# Reading an antibody interface on a bacterial response regulator domain

The target is a response regulatory domain-containing protein from bacteria, and the binder is an antibody Fv made of one heavy-chain and one light-chain variable domain.

Target sequence: MNKTTPERILYVEDDEDIREIAQLSLEMVGGFTVLLCDSGEQALEQIGAFQPDLILLDVMMPGMDGPSTLTALRQQPEWAQTPVAFMTAKIQPQEIAAYKAMGALDVIAKPFDPIQLPEQIKAIWQLSRQPSA

Starting binder, heavy chain then light chain: VH: DVQLQESGPSLVKPSQTLSLTCSVTGDSVTSGGWSWIRKFPGNRLEYMGYVNQRGRPGYNPSLKSRISITRDTSKNQYYLDLNSVTTEDTATYYCANVLSGYWGQGTLVTVSA VL: DIVLTQSPATLSVTPGNSVSLSCRASQSVRRLLHWYQQKSHESPRLLIKAATERASGIPSRFSGSGSGTDFTLSINSVETEDFGMYFCQQLSVGSTTFGGGTKLEIK

Predicted starting complex, target first:
């Protein structure tokens, strides 16, 4: 019934070089439709028009960081259940557990491999399709 | 390791369709980012296009009216079709993944009457 | 299209000397620029990715620098196996393009 892969990916990342690499990875390799936002504020403005299937949030951003962006998104009923993963260089187990407790499905380590990122996205999507064990 | 191998005709007549095959080993063609690039006499390189994980192509705008890139997942191959060729399409054609840096050995295609 | 202009077109050098090859982009490509070497009758070989990162197995005499629009490939103490064609490739802003190449030849 549901798609085996997501189609529309919103990625919030303040670093322009990382946004360009992610766009190439997700579009040229993965075939996703991608919206890159440079801030949480821009994401909140554009999410309604874009209608993402899955959201990626960089954790460390100036101003509105990834966790704050997730909190703001979850206050809107339309986005309360949309799959979210954090992107972070901080991958210690206690940090990963904290991000999952905030409601993220998974955490992707930065720097990411442009060839592998689409597979990581598909894996997170599969998690979102599973009932809780 | 990933290996790419081009195959197809070495001679094509003007106005015909140039059709090439890239056989991929060591990776799946479904992993995406598989491209065609050509090198003209005089060493100029031109990126032609790609096929992604969903089987959707992206093309160089200068070729968009004449090019088709497709794949066959059961054979682990992807293909180039270039329509209405002229002598200006004479080049060495490479299959490649430009993000990973893997390239085939290239195949020279001459377009001549 | 983003035009990559490489200079010089040909560079003659005596082995042991050092050289720098230039690639200039018509608009910013940030750091998304690769350098390739292609010797006669061989496939292109990735040397430098993302302007500055040596690809696996590439000798340390090769280095890349620059960002935005101006990029340089440097070869310290050129060796006889280094002669051939060098070209840059950008991976940003809508489409991939290549420079016209620099031929490195023995003096």

Residues are numbered sequentially along each chain, not by an antibody numbering scheme. Domains of this family typically relay signals by accepting a phosphoryl group on an aspartate.

The site centers on a target helix that ends near G30, the G31–T33 stretch after it, and a neighboring patch around P114, I115, E119 and K122. It offers three kinds of surface: an acidic face (E16, D17, E20), a greasy one (L24, M28, I115), and exposed backbone around V29 to G31. In the starting design, heavy-chain Y50 and L99 covered target M28, with L99 also reaching I115. Heavy-chain Q53 followed the backbone at V29, while heavy-chain R54 and R56 paired with target E7. On the light chain, R30 and R31 faced the acidic residues and L32 lay against E20.

Both the structures and the effects described here come from computation, not from the bench, and real binding may behave differently.

## Step 1: heavy-chain N52I

N52 sits in CDR-H2, where its side chain rested against target G31. The substitution put a branched, greasy isoleucine there.

If N52I is introduced into the binder, binding to the target is predicted to weaken, and by a large margin. The template stayed as it was. The model gave no trustworthy placement for the variant, so there were no new contacts to interpret. Isoleucine is bulkier than asparagine, and crowding against the target is a plausible reason.

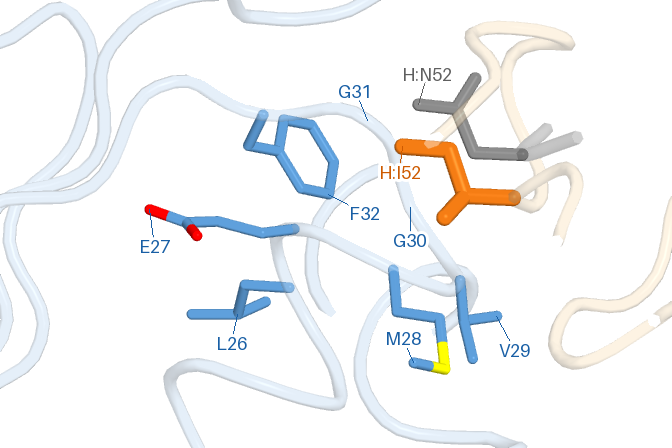
Close-up of heavy-chain N52I laid onto the earlier design's pose, with the old side chain in gray, the new one in orange and target residues L26 to F32 in blue. Each close-up shows one of several predicted models, with close polar atoms joined by dashes; the description keeps to bonds found in a majority of the models.

## Step 2: heavy-chain G32N

G32 is in CDR-H1. Having no side chain, it made only slight contact with target V29. The substitution gave this position a short polar side chain.

With G32N applied, binding to the target is presumably enhanced, by a clear margin, and the variant became the template. N32 now lay against target I115. Nearby, heavy-chain Y47 and V98 both gained contact with target M28, while L99 gave up its own contact there. The likeliest reading is that a side chain at 32 filled space glycine had left open, though the shifts around M28 may have contributed as much.

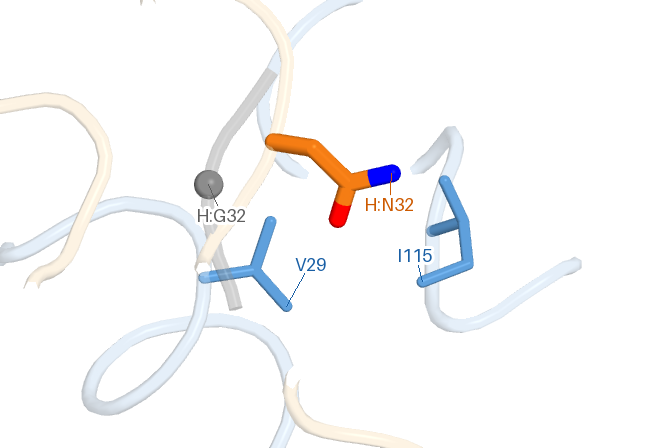
Close-up of heavy-chain G32N with target residues V29 and I115.

## Step 3: heavy-chain Y50H

Y50, in CDR-H2, laid its aromatic side chain against target M28. The substitution replaced it with histidine, whose ring is smaller and more polar.

For Y50H, the predicted outcome was a loss of affinity, and a large one. The template was kept. No reliable pose emerged, so the fate of the M28 contact is unknown. Histidine probably offers too little greasy surface to stand in for tyrosine beside a methionine.

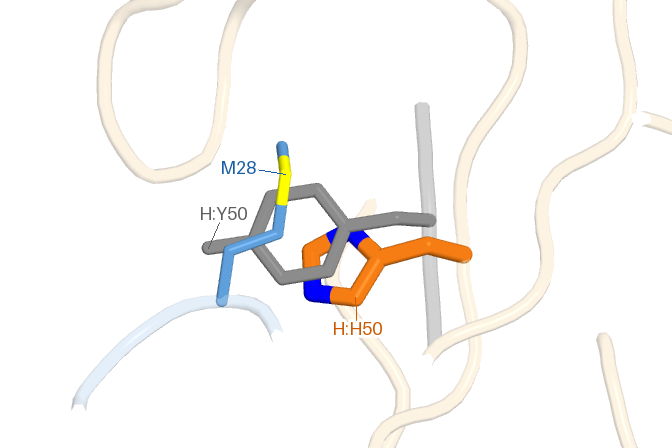
Close-up of heavy-chain Y50H with target residue M28.

## Step 4: heavy-chain L99V

L99 is in CDR-H3, and in the template it nestled against target P114 and I115. The substitution kept the greasy character but shortened the side chain.

If L99V is introduced into the binder, binding to the target is expected to weaken by a clear margin. The template did not change. V99 still touched I115 but no longer P114, and neighboring heavy-chain V98 lost its contact with target M28. Valine's smaller size likely left this greasy patch less well covered.

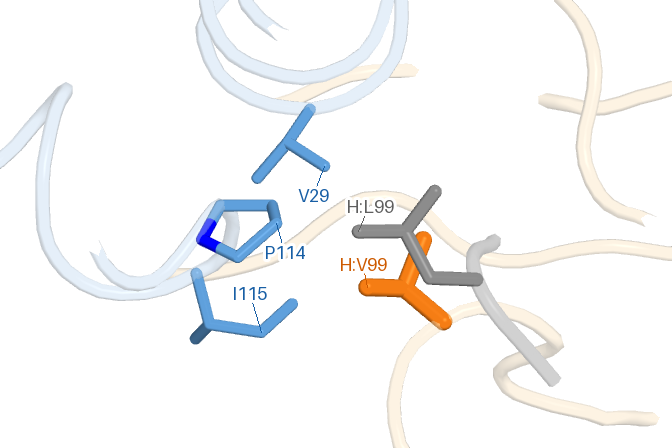
Close-up of heavy-chain L99V with target residues V29, P114 and I115.

## Step 5: heavy-chain V98W

V98, also in CDR-H3, touched target M28 and V29. The substitution introduced tryptophan, the largest of the natural side chains.

With V98W applied, binding to the target is presumably reduced, again clearly, so the template was retained. W98 kept the contact with M28 but not the one with V29. Heavy-chain Y47 came away from M28, and R54 lost its packing against target E7. The bulk of tryptophan probably displaced neighbors that had shared the methionine.

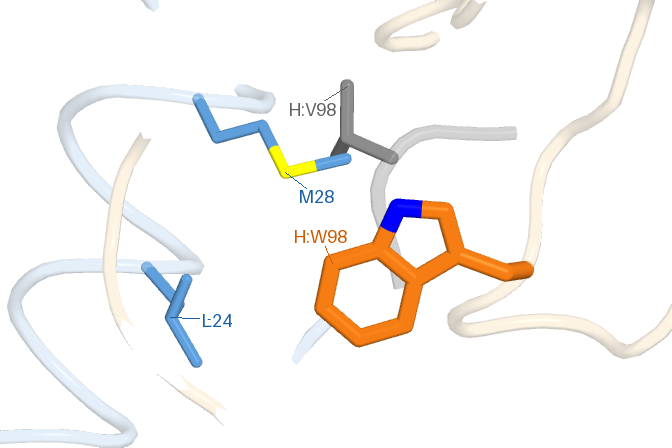
Close-up of heavy-chain V98W, the old binder laid onto the new pose, with target residues L24 and M28.

## Step 6: heavy-chain L99D

This substitution returned to CDR-H3 position 99, where the template's leucine lay against target P114 and I115. Aspartate is shorter and negatively charged.

For L99D, the predicted outcome was a loss of affinity, and a large one. The template stood. The model could not place the variant with any confidence. Putting a charge against a proline and an isoleucine, neither of which can pair with it, is the probable cause.

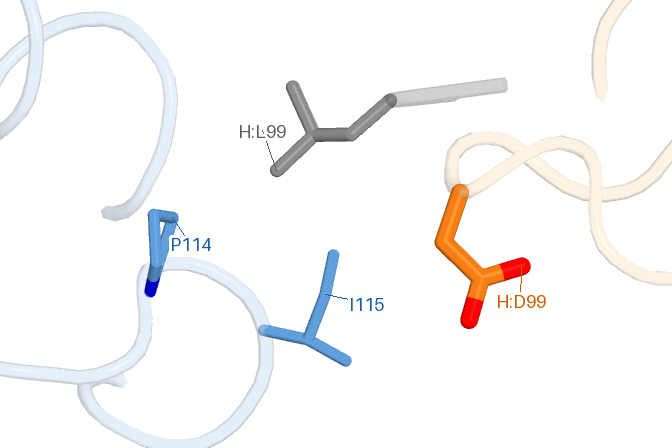
Close-up of heavy-chain L99D with target residues P114 and I115.

## Step 7: heavy-chain N52A

At CDR-H2 position 52, the template's asparagine now hydrogen-bonded to the backbone of target E27 and lay against V29 and G31. Alanine cut the side chain back to a single methyl group.

If N52A is introduced into the binder, binding to the target is predicted to improve, by a clear margin, and the variant became the template. A52 itself made only light contact with target residues 27 to 31. Heavy-chain R56 moved in, touching G31 and hydrogen-bonding to T33 and to the backbone of F32. In exchange, heavy-chain R54 lost contacts with P6 and G31, and light-chain L32 lost I21. A smaller residue may simply fit better here, and the asparagine's hydrogen bond was evidently dispensable in the model.

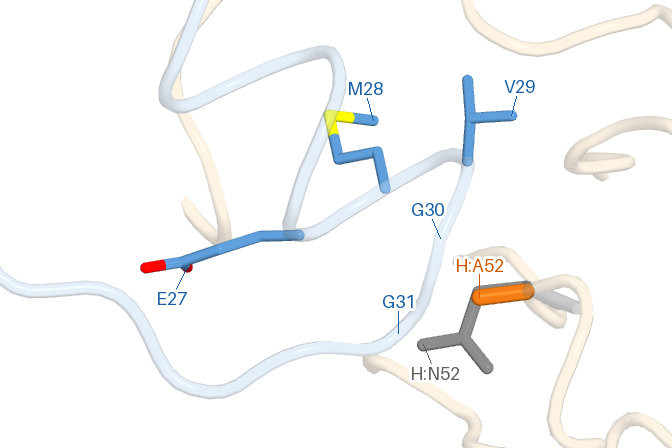
Close-up of heavy-chain N52A with target residues E27 to G31.

## Step 8: heavy-chain G33A

G33, in CDR-H1 next to the position changed in step 2, just grazed target M28 and V29. The substitution added one methyl group.

With G33A applied, binding to the target is presumably reduced, by a clear margin. The template was unchanged. A33 made fuller contact with M28 and V29, yet heavy-chain Y47 and V98 both lost M28, and L99 lost I115. Even a small side chain at this spot seems to have pushed better-placed neighbors aside.

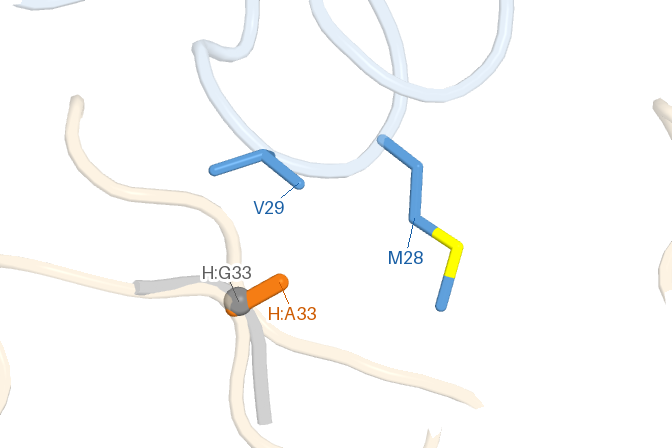
Close-up of heavy-chain G33A with target residues M28 and V29.

## Step 9: light-chain L91P

L91 lies in CDR-L3, against target L24. The substitution exchanged it for proline, which is also nonpolar but more rigid.

For L91P, the predicted outcome was a clear loss of affinity, and the template was kept. P91 still met L24, and light-chain L32 regained I21. Farther off, light-chain R30 lost its salt bridge with target E20 and heavy-chain Y47 lost M28. The contacts at position 91 therefore do not explain the result; the missing charge pair may be part of it.

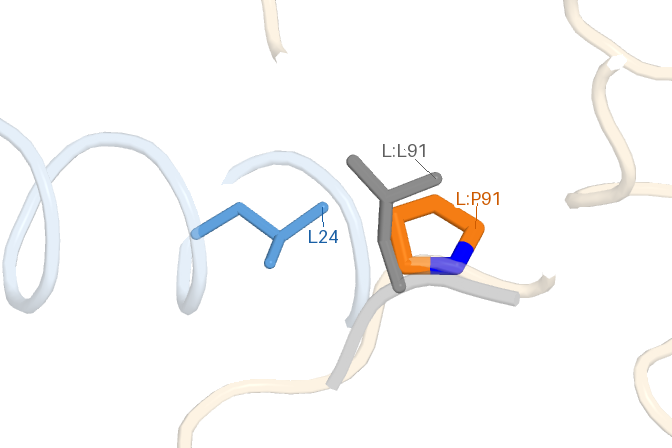
Close-up of light-chain L91P with target residue L24.

## Step 10: heavy-chain Y50P

Position 50 in CDR-H2 came up again, its tyrosine still lying against target M28. Proline is nonpolar but small, with no aromatic ring.

If Y50P is introduced into the binder, binding to the target is expected to weaken by a large margin. The template remained in place. The model again gave no dependable pose. Like histidine before it, proline cannot supply tyrosine's broad aromatic surface, which is the simplest account of both results.

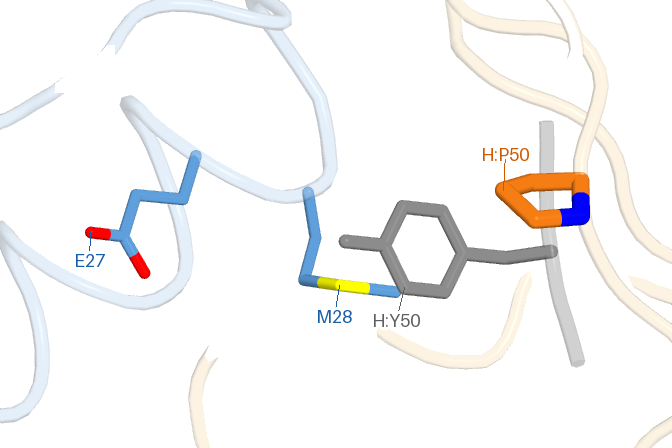
Close-up of heavy-chain Y50P with target residues E27 and M28.

## Step 11: heavy-chain Q53L

Q53, in CDR-H2, did two jobs. Its backbone hydrogen-bonded with the backbone of target V29, and its side chain hydrogen-bonded to E119 while the residue lay along V29 and G30. Leucine is similar in size but has no polar group.

With Q53L applied, binding to the target is presumably reduced, and severely. The template held. No credible placement was found. Leucine cannot make the side-chain hydrogen bond to E119, and leaving that polar neighbor unsatisfied is a reasonable explanation.

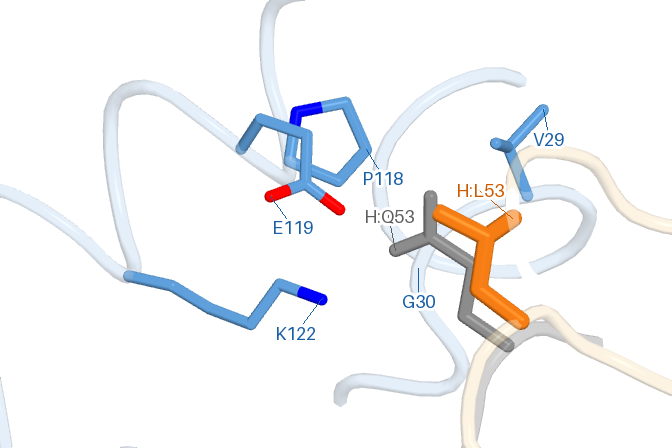
Close-up of heavy-chain Q53L laid onto the earlier design's pose, with target residues V29, G30, P118, E119 and K122.

## Step 12: heavy-chain R54N

R54 stretched from CDR-H2 to several target residues: a salt bridge with E7, hydrogen bonds to T5 and the backbone of G31, and packing against F32. Asparagine is much shorter, polar and uncharged.

For R54N, the predicted outcome was a clear gain of affinity, and the variant became the template. N54 kept the hydrogen bond to the backbone of G31 and lay against that glycine, giving up E7, T5 and F32. Light-chain L32 also regained I21. The count of contacts does not explain a gain here. One possibility is that a compact polar residue meets G31 well enough to make arginine's longer reach unnecessary.

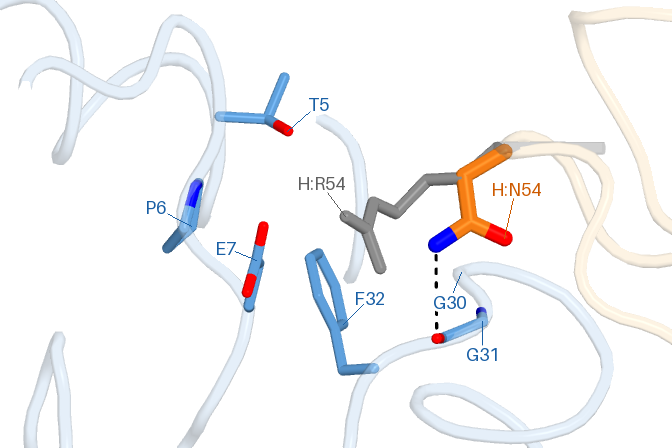
Close-up of heavy-chain R54N with target residues T5, P6, E7, G30, G31 and F32.

## Step 13: heavy-chain R56K

R56, at the far side of CDR-H2, now made only glancing contact with target G31, F32 and T33. Lysine preserved the positive charge.

If R56K is introduced into the binder, binding to the target is predicted to stay about the same. The template was not replaced. K56 formed a hydrogen bond to T33, but this brought no predicted benefit. With the charge unchanged and the contacts peripheral, a neutral result is unsurprising.

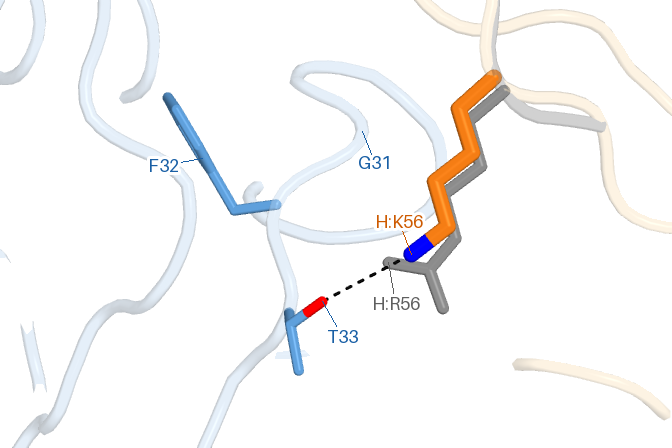
Close-up of heavy-chain R56K with target residues G31, F32 and T33.

## Step 14: heavy-chain G33Y

This substitution revisited CDR-H1 position 33, where glycine only brushed target M28 and V29. Tyrosine brought a large aromatic side chain.

With G33Y applied, binding to the target is presumably reduced, by a clear margin, and the template was kept. Y33 covered M28 and V29, and heavy-chain L99 gained M28. Against that, V98 lost M28, L99 lost V29, and Q53 lost its packing on G30. As with alanine, direct contact at 33 seems to have come at its neighbors' expense.

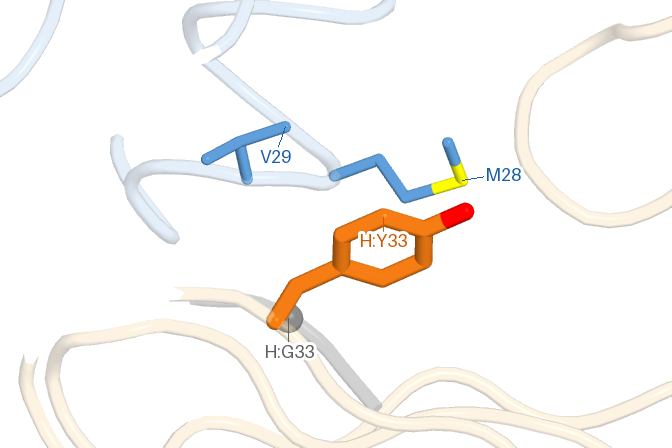
Close-up of heavy-chain G33Y with target residues M28 and V29.

## Step 15: heavy-chain A52R

A52, the CDR-H2 alanine brought in at step 7, sat lightly over target residues 27 to 31. The substitution put a long, positively charged side chain in its place.

For A52R, the predicted outcome was a loss of affinity, and a large one. The template was unaltered. The model reached no convincing pose. Arginine's size is the likely problem at so close an approach.

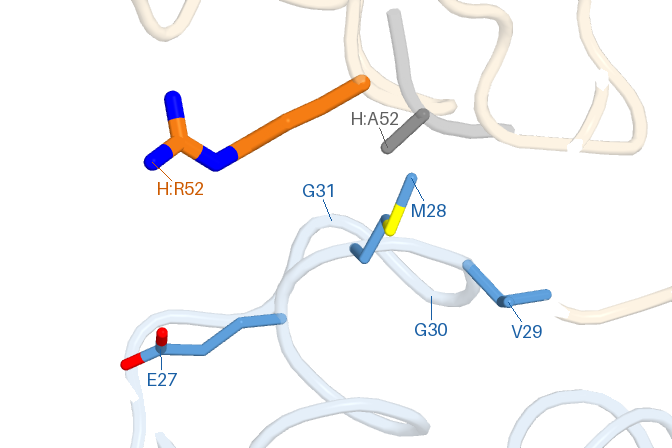
Close-up of heavy-chain A52R with target residues E27 to G31.

## Step 16: heavy-chain A52F

The same alanine was then exchanged for phenylalanine, which is large, aromatic and uncharged.

If A52F is introduced into the binder, binding to the target is expected to weaken by a large margin, leaving the template in place. Once more, no usable pose resulted. Isoleucine, arginine and phenylalanine differ in chemistry but share bulk, so crowding is the explanation that fits all three.

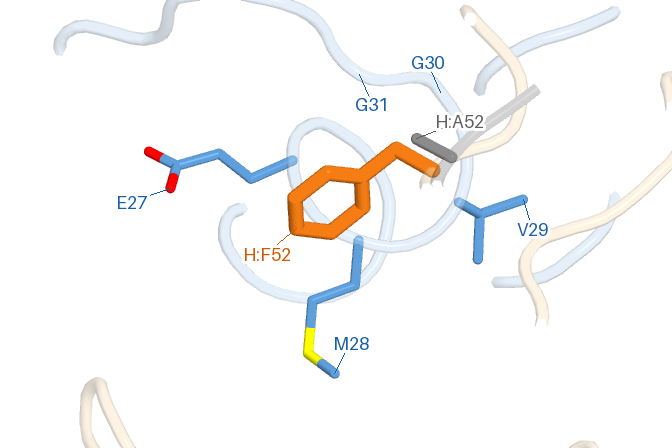
Close-up of heavy-chain A52F laid onto the earlier design's pose, with target residues E27 to G31.

## The design that came out ahead

The best design was the template from step 12, which carries heavy-chain G32N, N52A and R54N. Its predicted affinity was far better than that of the starting design, and its modelled interface was confident.

Final binder, heavy chain then light chain: VH: DVQLQESGPSLVKPSQTLSLTCSVTGDSVTSNGWSWIRKFPGNRLEYMGYVAQNGRPGYNPSLKSRISITRDTSKNQYYLDLNSVTTEDTATYYCANVLSGYWGQGTLVTVSA VL: DIVLTQSPATLSVTPGNSVSLSCRASQSVRRLLHWYQQKSHESPRLLIKAATERASGIPSRFSGSGSGTDFTLSINSVETEDFGMYFCQQLSVGSTTFGGGTKLEIK

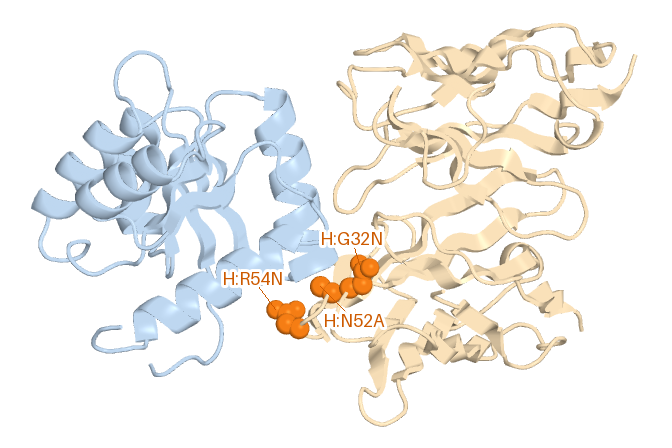
The whole final complex, with the target in pale blue, the binder in pale orange and the side chains that differ from the start as orange spheres.

## What this target wants from a binder

The predictions favor a greasy cluster around target M28 and I115. Heavy-chain Y50 should stay a tyrosine, since neither histidine nor proline replaced it. Heavy-chain L99 should stay a leucine: valine was worse and aspartate far worse. Heavy-chain V98 is better left modest in size than enlarged to tryptophan.

Where CDR-H2 runs close to the V29–G31 backbone, the predictions favor small or polar residues. Position 52 did best with alanine and poorly with anything bulky. Q53 appears to need its polar side chain near E119, and at 54 a short asparagine outdid arginine. Position 56 tolerated either positive residue tried.

In CDR-H1, asparagine suited position 32, while position 33 did best as glycine; added contact there did not pay.

The light chain was hardly tested. In the final model, R30 pairs with acidic E16, and L32, L91 and V93 cover the greasy side of the helix around L24. Keeping a positive charge and nonpolar side chains there is sensible, but only L91P probed it, and its contacts left the loss largely unexplained.

The broader lesson is that a new contact is not a gain in itself. The predictions favored substitutions that left the M28 cluster and the CDR-H2 backbone pairing undisturbed.